# Nanobody mutations at an acidic and aromatic site on a DUF1871 protein

The site on this DUF1871 domain-containing protein from Bacillales sets carboxylates (Glu28, Asp33, Glu60) beside aromatic rings (Tyr22, Phe57, Phe59). A binder has to cover the rings while compensating any acid that it strips of water. All structures and binding changes here are computed by a model that predicts each variant's interface, and none is measured.

Target sequence: MEAQQTNLLIMEELLKWDPLGYGVGSYETEVVDVLQAVHMYDTAIKLARKTQEIYEFSFEEMIPLSECEKMAKKLLEIKNSASSCEI

Starting nanobody: QVQLVESGGGVVQAGGSLRLSCAASGSGVSIRRMAWYRQAPGNVRRLVAAIIAAKGVTNYEDSVRGRFTISRDNAENTVSLQMNSLKPEDTAIYYCNVRYLDLDSGEREESWGQGTQVTVSS

Here is the predicted structure of the unmutated complex.
Amino acid sequence: MEAQQTNLLIMEELLKWDPLGYGVGSYETEVVDVLQAVHMYDTAIKLARKTQEIYEFSFEEMIPLSECEKMAKKLLEIKNSASSCEI
Amino acid sequence: QVQLVESGGGVVQAGGSLRLSCAASGSGVSIRRMAWYRQAPGNVRRLVAAIIAAKGVTNYEDSVRGRFTISRDNAENTVSLQMNSLKPEDTAIYYCNVRYLDLDSGEREESWGQGTQVTVSS
């Protein structure tokens, strides 16, 4: 899977996600920040904590860490599928 | 860094209105949140209203909901707080606050204004 297609799939998952109840489309800047974090972190817990931090910085609300972990696992699965060199 | 210039405070009678303004300036930044906080004598600084940049999502402290309106001019990076139906309990120093991403360092940063006094007389 090409890196550009991987980023599009990650963005698609994040753009659908409404973890604070403000409505789909309310998080576009945070979603871009999380996409960058997906490429910086390789464990679900580290990505989850960063995701929680990104949203809290904008909204002053904490997404439950367990919900951030669920999303982080999905995103890392997409990234790890792209790193398969097969070819 | 973001620099903040606040204006619009003053003295007003109960039931009156004031409009606070805060202009944010700085290059190489992406603003994530603009907010007003207030601090009454002897109390901690508390959120009054916030506006989140991406969609203009707003959040208000319960005691001001329906009386105060936060708004943002994205072209000028100016946040305003329209305060109507003012009460003596609204007397406080009001602070502008901006949370932003520094695009050069990648660091998340926060700036505060110096504060502007609002005094509501009976």

Numbering is sequential along each chain and follows no antibody scheme. Every mutation is in the nanobody, and each mutant is built on and compared with the baseline, the best design up to that point.

## Arg32Ala, Ile52Thr, Val57Met and Tyr100Val

This mutant is far less likely to bind, by the model, and no reliable pose emerges. In the baseline, CDR1 Arg32 pairs with target Asp33 and lies against Thr29 and Phe57, while CDR2 Ile52 and Val57 cover target Phe59. CDR3 Tyr100 is marginal. Losing the salt bridge is a plausible cause, though it is not isolated.

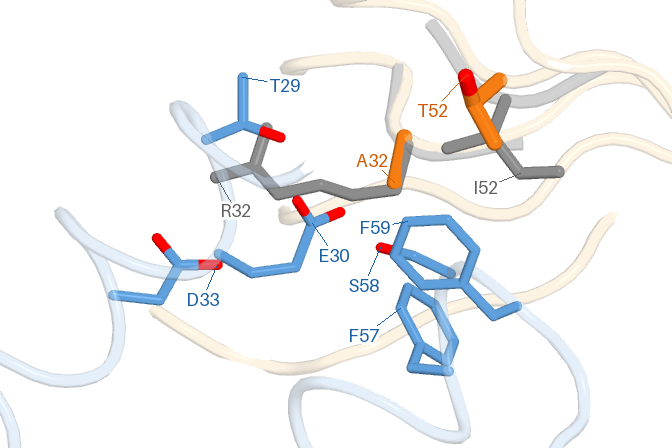
Arg32Ala and Ile52Thr, overlaid on the baseline pose near target Asp33, Phe57 and Phe59, with old side chains gray, new ones orange and target residues blue. These views use one predicted model apiece and draw its polar contacts as dashes; the text follows the consensus of the predictions, so the two can differ.

## Gly28Asn, Lys55Arg, Val57Ile and Glu109Leu

The mutant comes out ahead in the prediction and becomes the baseline. In CDR2, Arg55 trades lysine's packing on target Gly25 and Ser26 for a hydrogen bond to the Gly25 backbone. The larger Ile57 keeps target Tyr22 and Phe59 and also reaches Ser26. Either change could help. CDR1 position 28 still has no lasting contact, and CDR3 position 109 still only grazes target Phe57.

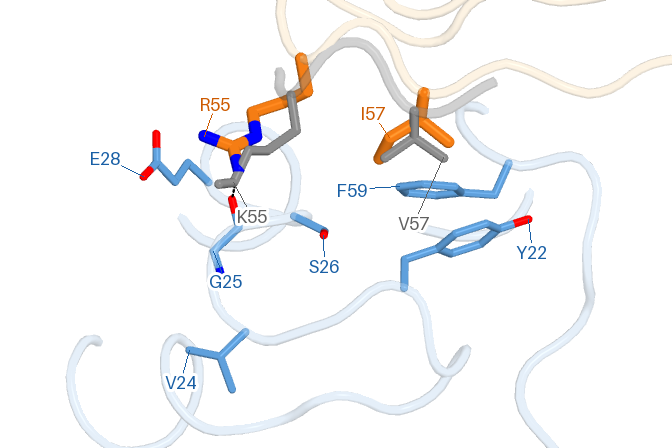
Val57Ile and Lys55Arg beside target Tyr22, Gly25, Ser26 and Phe59.

## Ala53Ile, Arg55Lys, Ser105Asp and Leu109Glu

Predicted binding is much weaker, and the model cannot place the nanobody with confidence. Arg55's hydrogen bond to the target backbone is at stake, but Lys55 and Glu109 merely restore starting residues. Suspicion therefore falls on added bulk at CDR2 position 53 or added negative charge at CDR3 position 105, although neither position has a steady contact in the baseline.

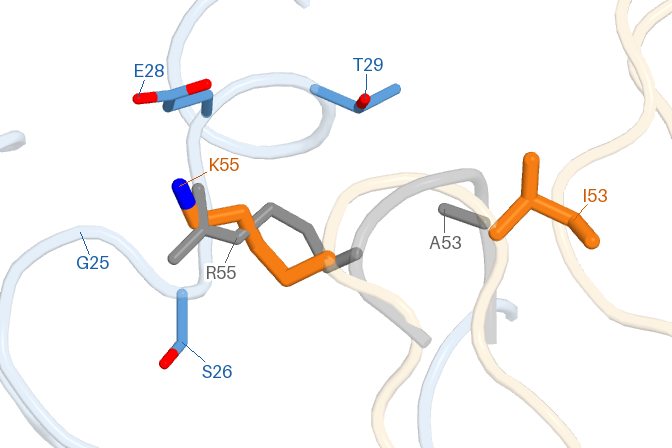
Arg55Lys and Ala53Ile near target Gly25, Ser26, Glu28 and Thr29.

## Ile52Thr, Arg99Lys, Leu101Lys and Arg108Tyr

This combination is predicted to bind more tightly and is carried forward. In CDR3, Leu101 hardly meets the target, whereas Lys101 forms a salt bridge with Asp33 and a hydrogen bond to Gln36. Tyr108 replaces arginine's salt bridge to Asp33 with a hydrogen bond, stays on Phe57 and removes a positive charge near target Lys50. Together they plausibly satisfy the acid with less repulsion.

Some contacts are given up. Lys99 keeps target Glu60 and Phe57 but loses arginine's salt bridge to Glu56 and its backbone hydrogen bonds, and CDR2 Thr52 keeps Phe59 but leaves Ser58.

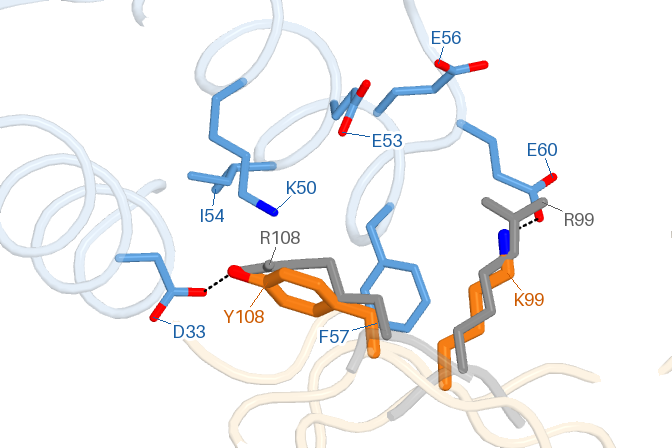
Arg108Tyr and Arg99Lys among target Asp33, Lys50, Glu56, Phe57 and Glu60.

## Arg33Pro, Thr52Ala, Tyr100Arg and Leu109Ile

The prediction puts this mutant far behind, without a dependable pose. Proline cannot reproduce the salt bridge from CDR1 Arg33 to target Glu60 and may distort the loop, while Ala52 offers less surface to target Phe59. Positions 100 and 109 only brush Phe57 in the baseline, so they are less obvious suspects.

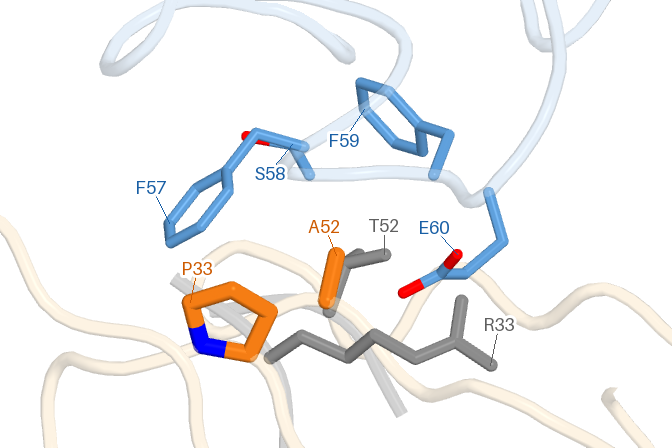
Arg33Pro and Thr52Ala near target Ser58, Phe59 and Glu60.

## Ala54Val

The model finds binding about equally likely, so the baseline stands. In CDR2, valine turns alanine's glancing approach to target Ser26, Glu28 and Thr29 into real packing, and nanobody Arg32 gains contact with Ser58. Covering such polar residues with methyl groups may earn little.

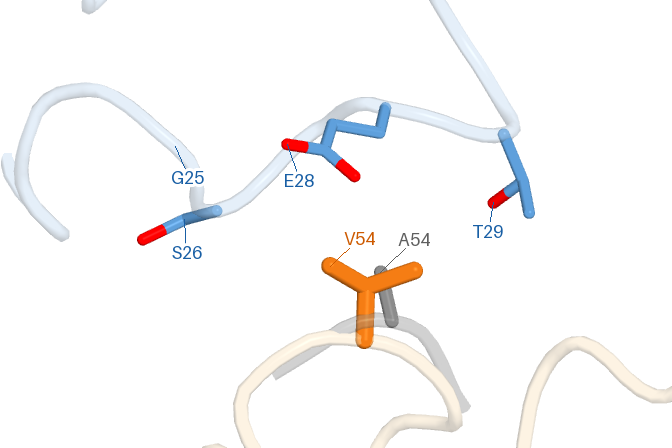
Ala54Val beside target Ser26, Glu28 and Thr29.

## Arg33Pro, Lys101Arg, Tyr108Arg and Leu109Thr

By the model, binding becomes far less likely, and no trustworthy complex forms. Proline again removes the charge with which Arg33 meets target Glu60. Arginines at 101 and 108 could in principle pair with target Asp33, but they might repel each other, and the second restores a like charge near Lys50. The individual effects cannot be separated.

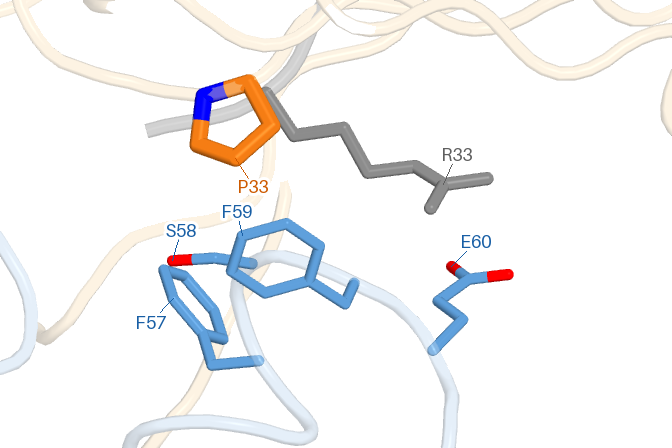
Arg33Pro, overlaid on the baseline pose near target Ser58 and Glu60.

## Ser105Thr

Predicted binding is essentially unchanged, and Ser105 stays. Neither residue at this CDR3 position makes sustained contact with the target, so the extra methyl group probably has nothing to act on.

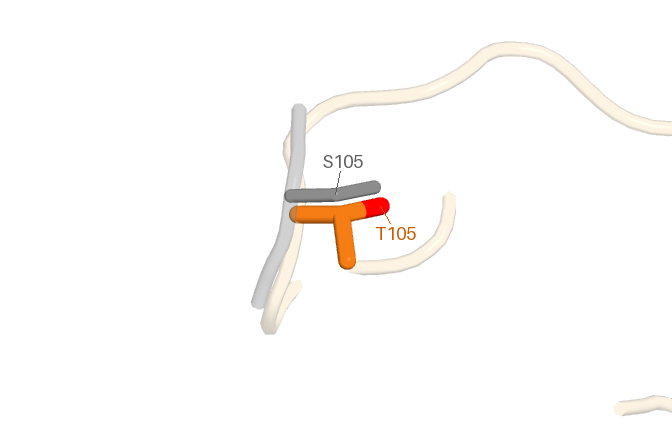
Ser105Thr, with no target residue close enough to be drawn.

## Lys101His

This mutant is predicted to bind more weakly and is set aside. Lysine reaches target Asp33 with a salt bridge and Gln36 with a hydrogen bond, but histidine only skims Asp33. Nanobody Arg55 also loses its packing on target Gly25. Histidine is shorter and mostly neutral, which suggests that position 101 depends on reach and positive charge.

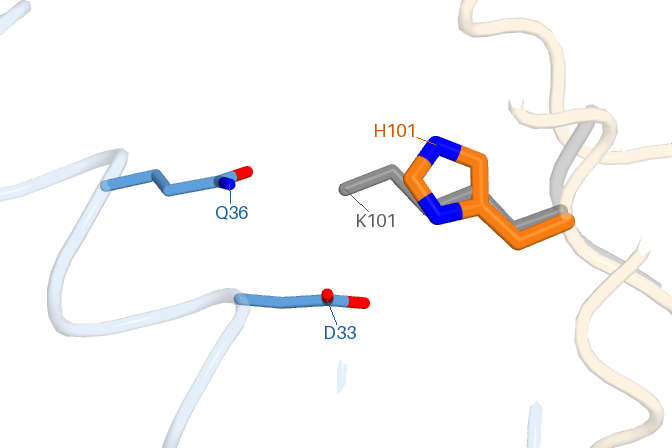
Lys101His beside target Asp33 and Gln36.

## Arg55Thr

The model rates this mutant more likely to bind, making it the new baseline. In CDR2, Arg55 has a hydrogen bond to the target's Gly25 backbone and, in the outgoing baseline, a salt bridge with Glu28. Threonine gives up both, bonds to the Ser26 backbone instead, and packs against Ser26 and Glu28. A short polar side chain may fit this loop more closely and lose less flexibility on binding, outweighing the lost ion pair.

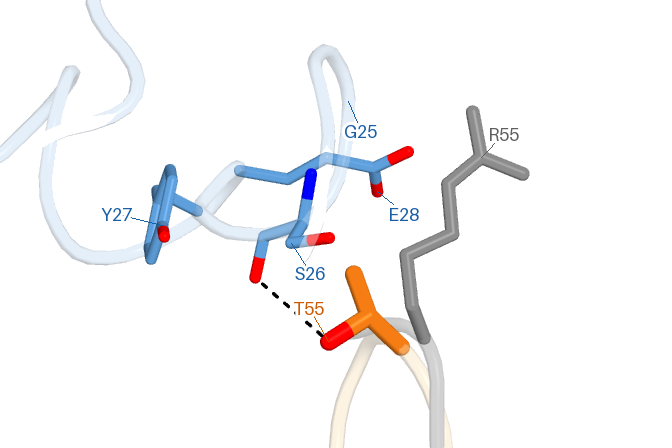
Arg55Thr beside target Gly25, Ser26 and Glu28.

## Tyr108Met

Methionine comes out behind in the prediction, so tyrosine is retained. Both residues rest on target Phe57, but only tyrosine forms a hydrogen bond to Asp33. This CDR3 position appears to benefit from a side chain that serves the ring and the acid together.

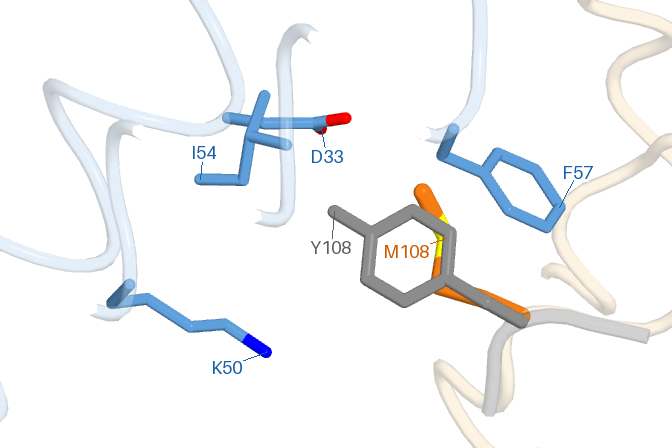
Tyr108Met near target Asp33 and Phe57.

## Arg32Pro, Ile57Met, Lys101Arg and Leu109Asn

Much weaker binding is predicted, with no settled pose. The mutations alter both residues that form salt bridges with target Asp33, removing the charge at 32 and reshaping it at 101. Flexible methionine also replaces the branched Ile57 against target Tyr22, Ser26 and Phe59. Proline in CDR1 is a likely culprit, but the others may contribute.

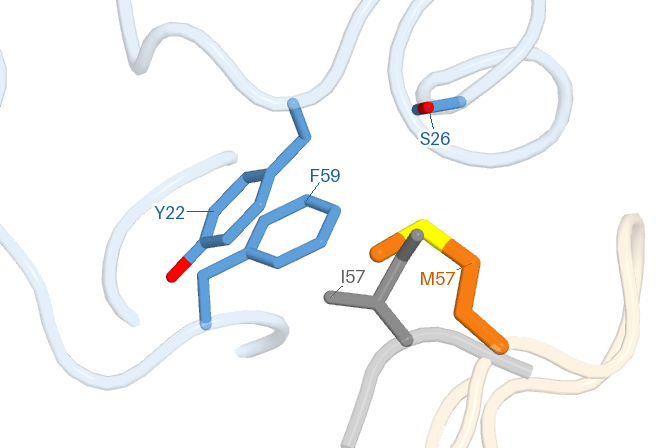
Ile57Met near target Tyr22, Ser26 and Phe59.

## Arg33Ile, Thr55Phe, Ile57Val and Leu109Tyr

This set falls far behind in the prediction, and its position on the target is uncertain. Ile33 has no charge for target Glu60, Phe55 puts a bulky ring where threonine bonds to the Ser26 backbone, and Val57 shortens the side chain facing Tyr22 and Phe59. Any of these could matter, and the marginal position 109 cannot be excluded.

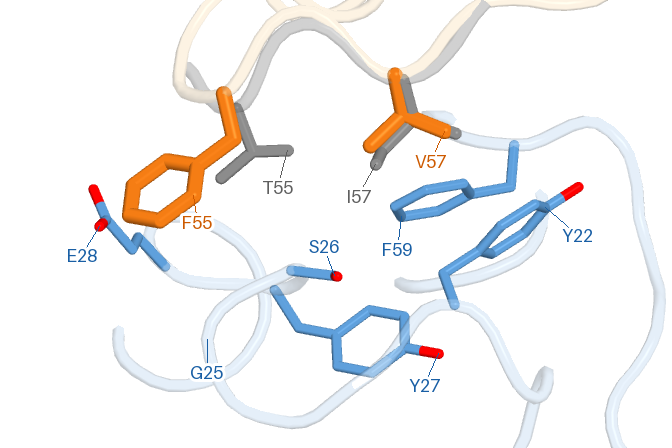
Thr55Phe and Ile57Val, overlaid on the baseline pose near target Tyr22, Ser26, Glu28 and Phe59.

## Arg33Gly

This single mutation makes binding far less likely, by the model. Arginine lies against target Ser58 and forms a salt bridge with Glu60, whereas glycine scarcely reaches Ser58. Nanobody Leu47 and Ala50 now contact Glu60 but cannot balance its charge, and Thr55 loses its packing on target Glu28. The result points to Arg33 as an anchor, and its loss could account for the earlier mutants that replace it.

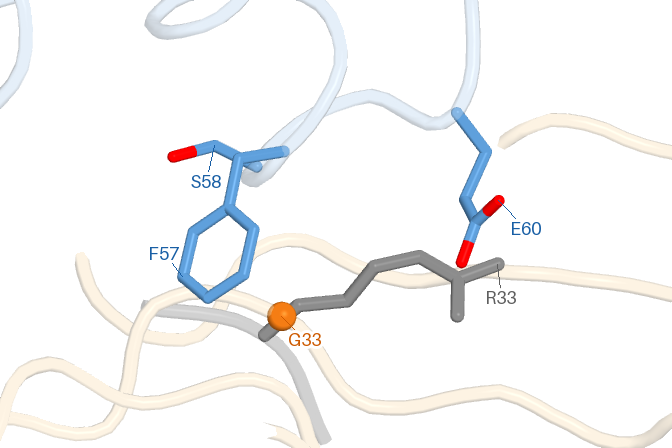
Arg33Gly near target Phe57, Ser58 and Glu60.

## Arg33Lys, Ala54Leu, Ile57Asp and Tyr108Lys

The mutant is predicted to bind far more weakly and yields no credible pose. Lys33 preserves the charge facing target Glu60, but Asp57 brings a carboxylate to the rings of Tyr22 and Phe59, and Lys108 puts a positive charge back near Lys50. Leu54 adds bulk near target Thr29. With these confounding changes, whether lysine can stand in for Arg33 remains open.

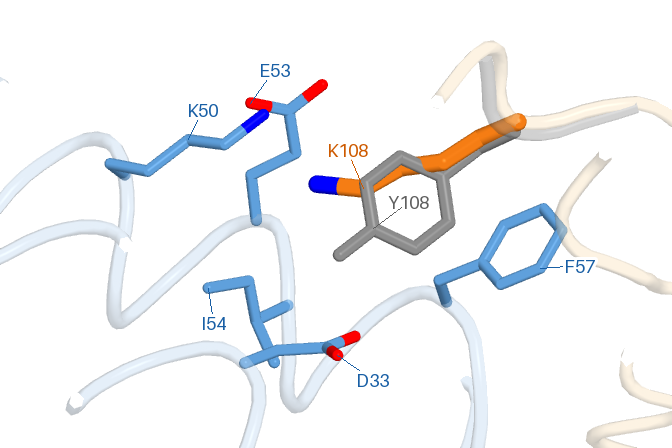
Tyr108Lys, overlaid on the baseline pose near target Asp33, Lys50 and Phe57.

## Arg32Ser, Arg33Ile, Thr52Lys and Lys99Tyr

In the prediction this mutant trails by a wide margin, and the model settles on no binding mode. The mutations remove Arg32's salt bridge to target Asp33 and those from Arg33 and Lys99 to Glu60, while placing a charge next to target Phe59. Leaving the acids so poorly compensated probably explains the loss.

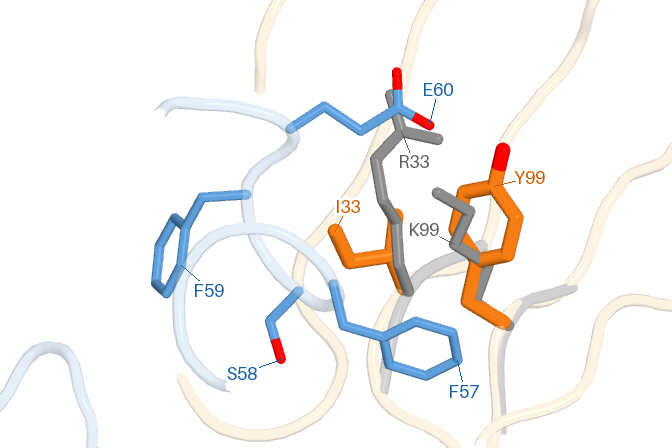
Arg33Ile and Lys99Tyr, overlaid on the baseline pose near target Phe57, Ser58 and Glu60.

## The final design and what the target favors

The best design is the baseline established by Arg55Thr. Relative to the start it carries Gly28Asn, Ile52Thr, Lys55Thr, Val57Ile, Arg99Lys, Leu101Lys, Arg108Tyr and Glu109Leu. It is predicted to bind much more tightly, with a confidently modelled interface.

Final nanobody: QVQLVESGGGVVQAGGSLRLSCAASGSNVSIRRMAWYRQAPGNVRRLVAAITAATGITNYEDSVRGRFTISRDNAENTVSLQMNSLKPEDTAIYYCNVKYKDLDSGEYLESWGQGTQVTVSS

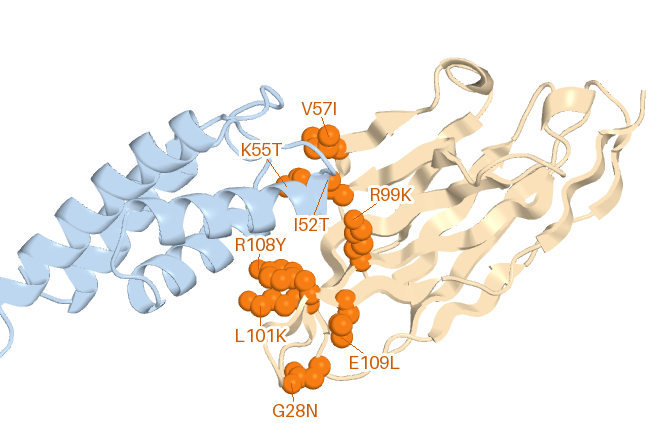
The final complex, with the target pale blue, the nanobody pale orange and side chains that differ from the start as orange spheres.

The predictions favor long, positively charged side chains at two target acids: nanobody Arg33 and Lys99 at Glu60, and Arg32 and Lys101 at Asp33. They also favor tyrosine at 108, which bonds to Asp33 while covering Phe57. In CDR2, they prefer a small polar threonine at 55 against the target's Ser26 backbone, even at the cost of a salt bridge to Glu28. Single mutations support the choices at 33, 55, 101 and 108. The evidence for Arg32, Lys99, and the branched, uncharged Thr52 and Ile57 over target Phe59 comes only from contacts and combined mutations.

The predictions argue against removing Arg33, putting histidine at 101 or giving up Tyr108's hydrogen bond. Less directly, they discourage proline at 32 or 33, charge against the target's Tyr22 and Phe59, and positive charge near its Lys50. A slightly larger side chain at nanobody position 54 or 105 brings no predicted gain.